The target is a GIY-YIG nuclease family protein from Pseudomonadota: MSSRRESRRAAPACFYILGDPYSRFDACKIGITNRLENRLKTVYCDHNRHDYLPDGFTVFALYMLPNWQQAEELERAVLRYFADHKKWNRSLGWLALKPGMVDVSIDVIADYLGLAWAQVDFPYARWHGTGHVAAWRQAGVPG

The starting nanobody, numbered sequentially along its chain, is: EVQLVESGGGLVQAGGSLRLSCVASGINVRFLKLAWYRQPPGNERDWVATIGLVRTRYADSVKGRFTVSRDNAKNTLYLQMNSLEPEDTATYYCWDNVDEIWGQGTLVTVSS

Every structure and every effect on binding here is a computational prediction, with nothing measured.

## Step 1: R55S/N97G

What would you expect R55S/N97G to do to binding, if anything?

Prediction: Weaken it greatly. In the template, our running best design, Arg55 of CDR2 forms a salt bridge with target Asp111 and lies against Trp117. Binder Asn97, in CDR3, hydrogen-bonds to target Asp103 and touches Phe60. The variant cannot be placed reliably, and this pair alone cannot tell us which mutation is responsible.

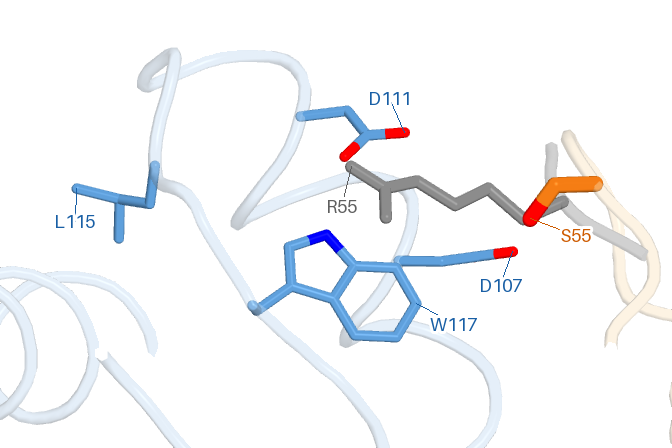
R55S overlaid on the template's pose, with the old side chain gray, the new one orange, and target Asp107, Asp111 and Trp117 blue. Dashes in these pictures mark polar contacts in a single prediction; the text follows the consensus of the predictions, so the two can differ.

## Step 2: V54R/N97K

Does V54R/N97K give the target a stronger partner than the template?

Prediction: No, a weaker one. Binder Val54, in CDR2, sits against target Asp107 and Val108, while binder Asn97 meets Phe60 and Asp103. Positive charges might seem welcome near those aspartates, but one or both long side chains may fit poorly. The pose is too uncertain to check.

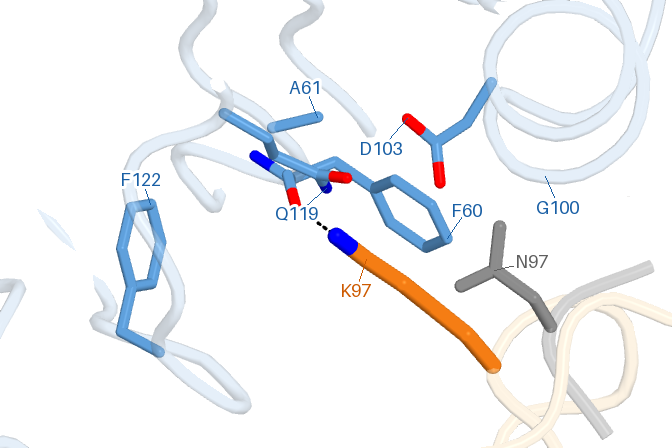
N97K with target Phe60, Asp103 and Gln119.

## Step 3: L32I/L53F

With L32I/L53F, would the binder hold the target more firmly?

Prediction: No, far less firmly. Binder Leu32, in CDR1, only grazes target Val104, whereas Leu53 in CDR2 nestles against both Val104 and Val108. A rigid ring could crowd that helical surface, though no dependable pose emerges and the isoleucine may share the blame.

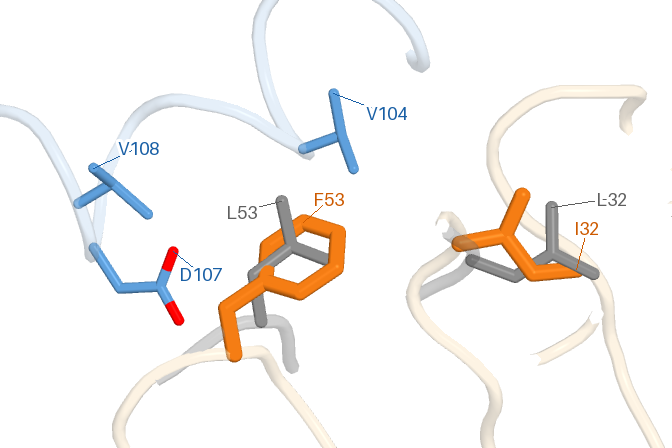
L32I/L53F with target Val104, Asp107 and Val108.

## Step 4: N97G

Does N97G alone weaken or strengthen the association?

Prediction: It weakens it sharply, leaving no trustworthy pose. Glycine removes the side chain beside target Phe60 and Asp103, and may also loosen CDR3. This mutation could account for the loss in step 1 by itself.

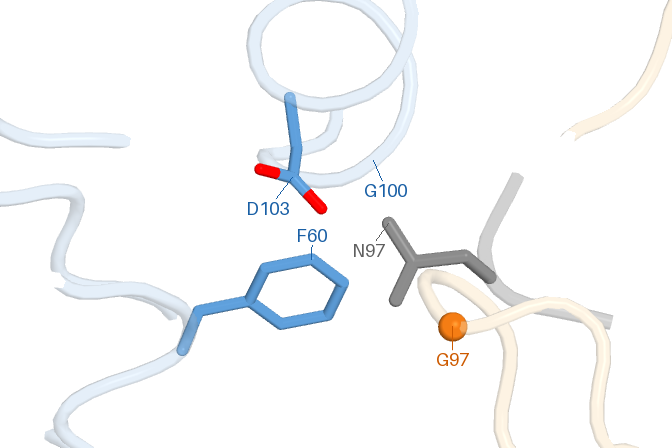
N97G on the template's pose, with target Phe60, Gly100 and Asp103.

## Step 5: V54I/E100D

Is the V54I/E100D variant a stronger or weaker binder than the template?

Prediction: Much weaker, although both mutations are conservative. Binder Glu100, in CDR3, hydrogen-bonds to target Ser23 and rests on Phe60, and a shorter aspartate may not reach. Isoleucine adds bulk where binder Val54 already meets target Asp107 and Val108. Without a reliable pose, either explanation remains possible.

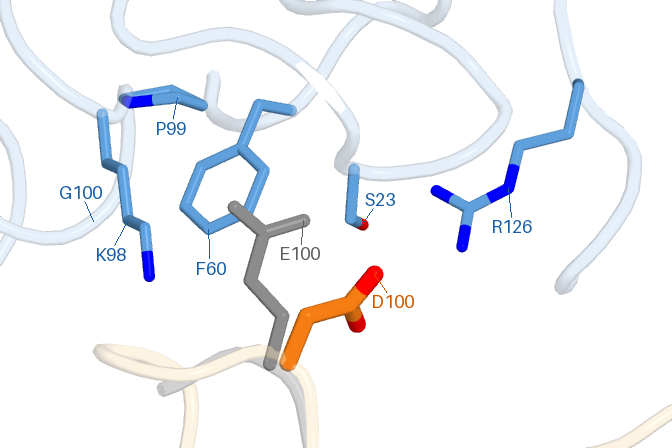
E100D on the template's pose, with target Ser23 and Phe60.

## Step 6: F31E/N97Y

How would you expect F31E/N97Y to affect the strength of binding?

Prediction: It strengthens it. Binder Tyr97 gives up asparagine's hydrogen bond to target Asp103 but keeps the contact with Phe60, a plausible partner for an aromatic ring. In CDR1, Glu31 only brushes target Val104, as phenylalanine did. Neither mutation can be credited separately, and both enter the template.

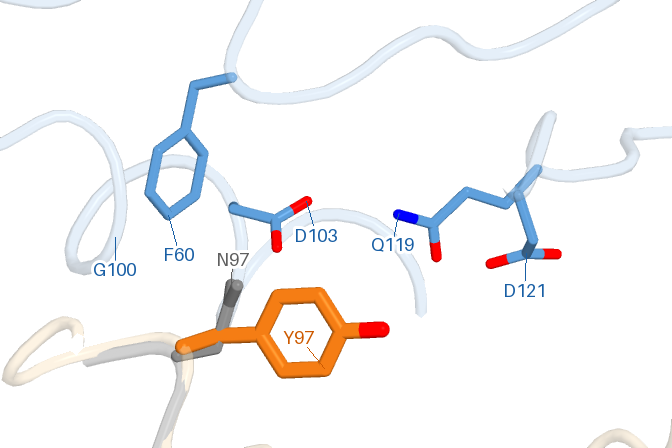
N97Y with target Phe60, Asp103 and Gln119.

## Step 7: E31L/T50L

Can you tell whether E31L/T50L offers the target a stronger partner?

Prediction: It offers a far weaker one, with no settled pose. Binder Glu31 hardly reaches target Val104, and Thr50 of CDR2 hardly reaches target Asp121. Such marginal contacts do not explain so large a loss.

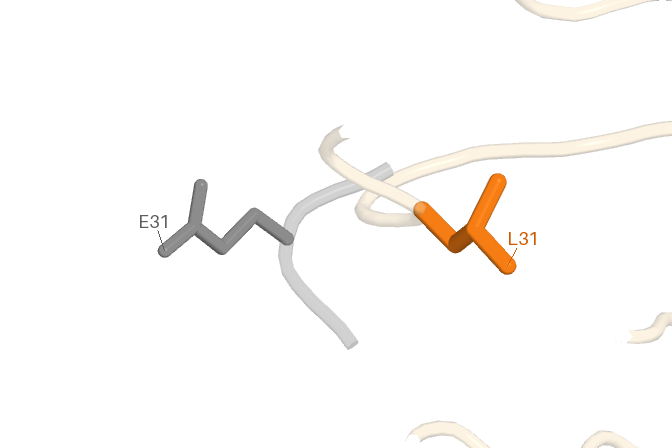
E31L on the template's pose, with no target residue near enough to draw.

## Step 8: R55W

Would the binder grip more firmly if it carried R55W?

Prediction: No, much less firmly. Binder Arg55 pairs with target Asp111, leans on Trp117 and makes a backbone hydrogen bond to Asp107. Tryptophan removes the charge and brings a broad ring that may not fit here, though its placement is uncertain.

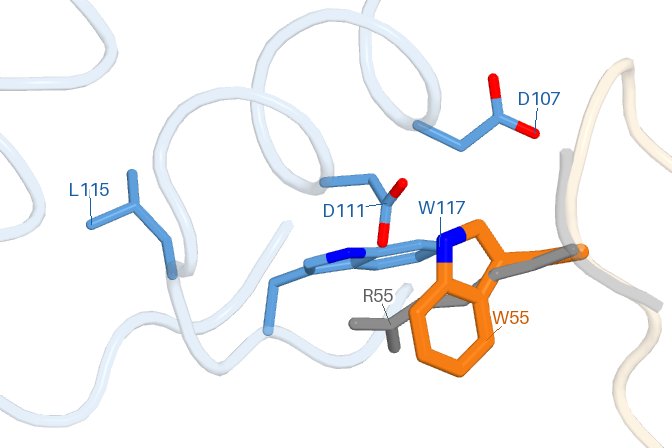
R55W with target Asp107, Asp111 and Trp117.

## Step 9: R55S

Does R55S alone strengthen or weaken the association with the target?

Prediction: It strengthens it, and Ser55 joins the template. The salt bridge to target Asp111 disappears, and binder Tyr97 eases away from Phe60. Yet serine keeps the contact with target Trp117 and the backbone bond to Asp107, adding packing and a further hydrogen bond to that aspartate. A small hydroxyl group apparently serves better than the charge, suggesting that tryptophan's problem is its shape.

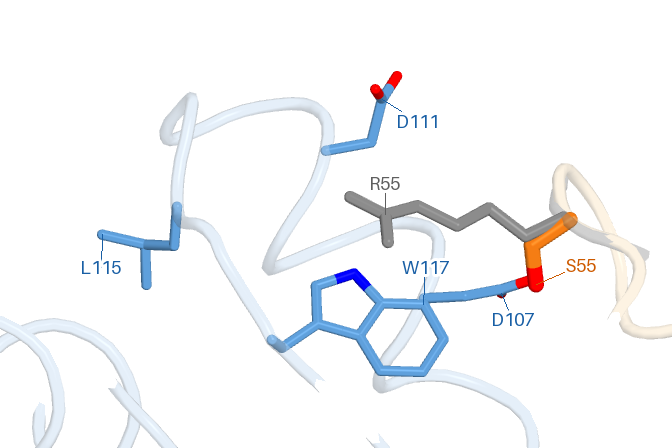
R55S with target Asp107, Asp111 and Trp117.

## Step 10: Y97G

Does Y97G make a stronger or weaker binder than the template?

Prediction: Far weaker, with no dependable pose. Binder Tyr97 now only skims target Phe60, Gly100, Asp103 and Gln119, so lost contacts explain little. Glycine fares badly in place of either asparagine or tyrosine, perhaps because CDR3 needs a side chain here to hold its shape.

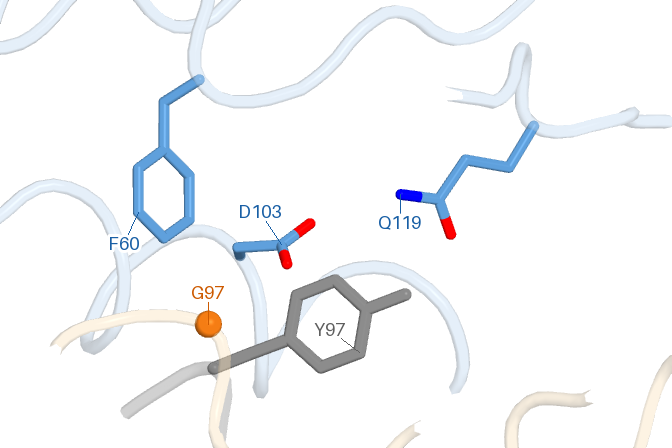
Y97G on the template's pose, with target Phe60, Asp103 and Gln119.

## Step 11: R57E

What, if anything, should R57E do to binding?

Prediction: Weaken it severely. Binder Arg57, in CDR2, lies against target Trp117, hydrogen-bonds to Gln119 and forms a salt bridge with Asp121. The variant cannot be positioned with confidence, but glutamate would presumably turn that attraction into repulsion.

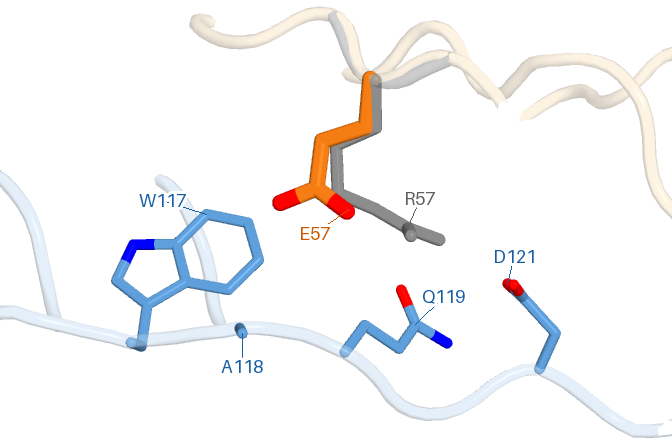
R57E on the template's pose, with target Trp117, Gln119 and Asp121.

## Step 12: Y97I/E100Y

Does the target gain a stronger partner from Y97I/E100Y?

Prediction: No, a much weaker one, whose pose is unresolved. Both binder positions lie near target Phe60. Replacing Glu100 probably costs its hydrogen bond to target Ser23, while a branched isoleucine at 97 could reshape the loop. We cannot separate the two effects.

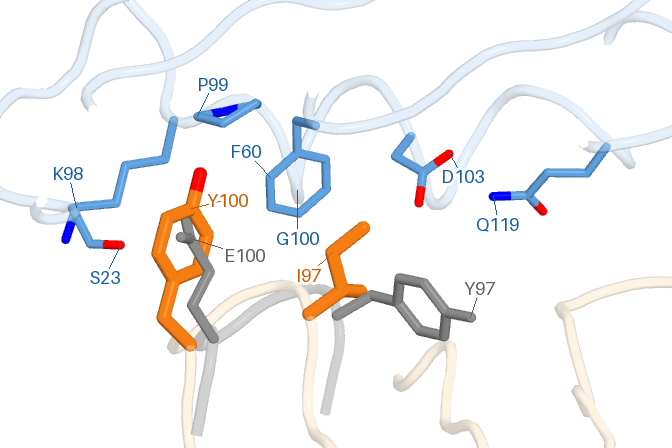
Y97I/E100Y on the template's pose, with target Ser23, Phe60 and Asp103.

## Step 13: S55F

Given S55F, would the binder hold on more tightly?

Prediction: No, far less tightly, and without a reliable pose. Phenylalanine lacks the hydroxyl that binder Ser55 offers target Asp107. Together with R55W, this suggests that the site accommodates a small or flexible polar side chain better than a ring, despite the neighboring target Trp117.

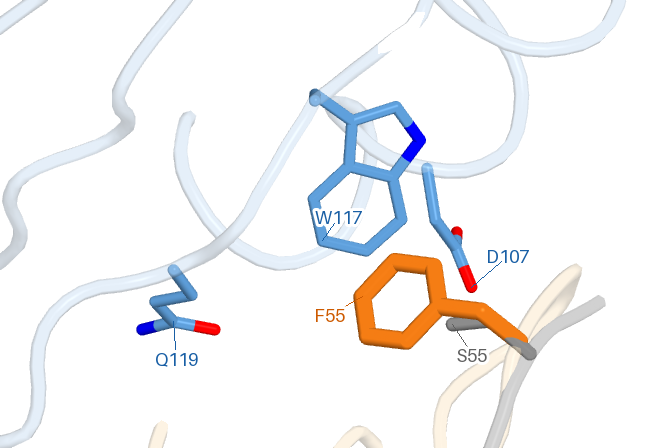
S55F on the template's pose, with target Asp107, Trp117 and Gln119.

## Step 14: K33L/V54I

Does K33L/V54I weaken or strengthen the complex?

Prediction: It weakens it greatly, and no clear pose remains. Binder Lys33, in CDR1, hydrogen-bonds to target Tyr63 and Gln119 and forms a salt bridge with Asp103. A leucine side chain can do none of this. However, V54I, beside target Asp107, Val108 and Asp111, also appears in step 5 and may contribute to both losses.

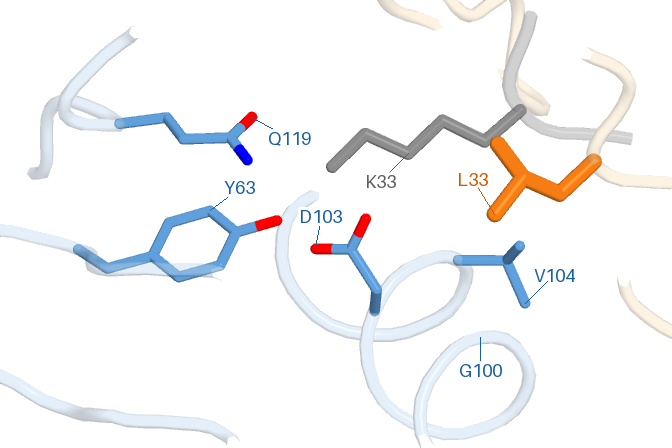
K33L with target Tyr63, Asp103, Val104 and Gln119.

## Step 15: D99N

Is the D99N variant a stronger or weaker binder than the template?

Prediction: Stronger, so the mutation is kept. Neither aspartate nor asparagine at this CDR3 position touches the target consistently, so contacts do not explain the gain. Removing a negative charge may ease the approach to an acidic surface.

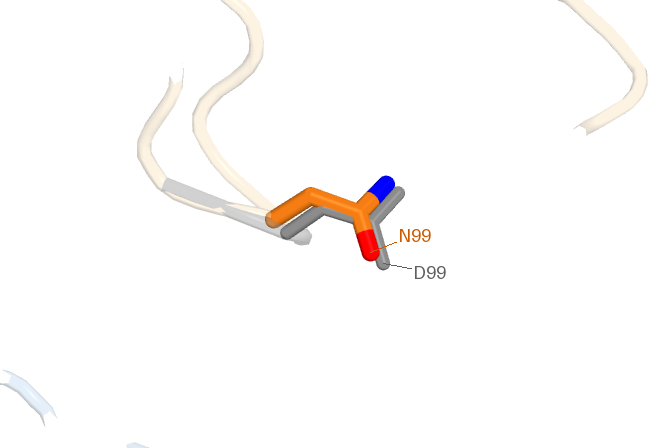
D99N, with no target residue near enough to draw.

## What does this target want?

The best design overall carries F31E/R55S/N97Y/D99N: EVQLVESGGGLVQAGGSLRLSCVASGINVRELKLAWYRQPPGNERDWVATIGLVSTRYADSVKGRFTVSRDNAKNTLYLQMNSLEPEDTATYYCWDYVNEIWGQGTLVTVSS

It is predicted to bind far better than the starting nanobody, with moderate confidence in the modelled interface.

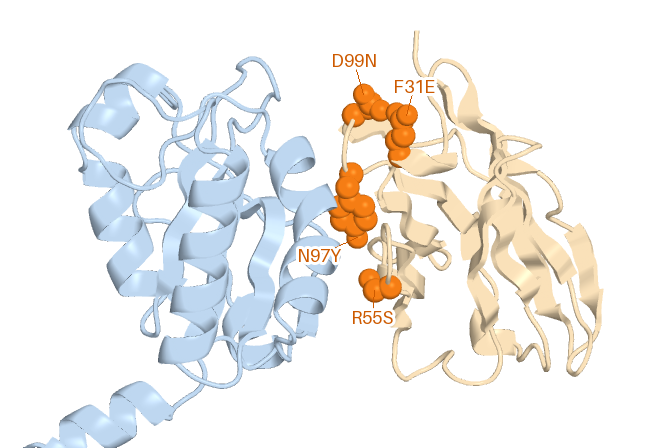
The final complex, with the target pale blue, the binder pale orange and the side chains of F31E/R55S/N97Y/D99N as orange spheres.

The predictions favor positive charge at specific places: binder Lys33 facing target Asp103, and binder Arg57 facing Asp121, with framework Trp47 alongside. Against the target helix bearing Val104, Asp107 and Val108, they favor keeping the binder's aliphatic Leu53 and Val54, followed by a small hydrogen-bonding serine at 55. All three hold target Asp107 through backbone hydrogen bonds.

In CDR3, the favored design keeps Val98 against target Val104 and Glu100 against target Ser23 and Phe60, with tyrosine at 97 and neutral asparagine at 99. Support for binder positions 33, 53, 54 and 100 comes only from contacts and paired mutations, and 47 and 98 are untested. The clearest things to avoid in the binder, by these predictions, are glycine at 97, a bulky aromatic at 55 and a charge reversal at 57.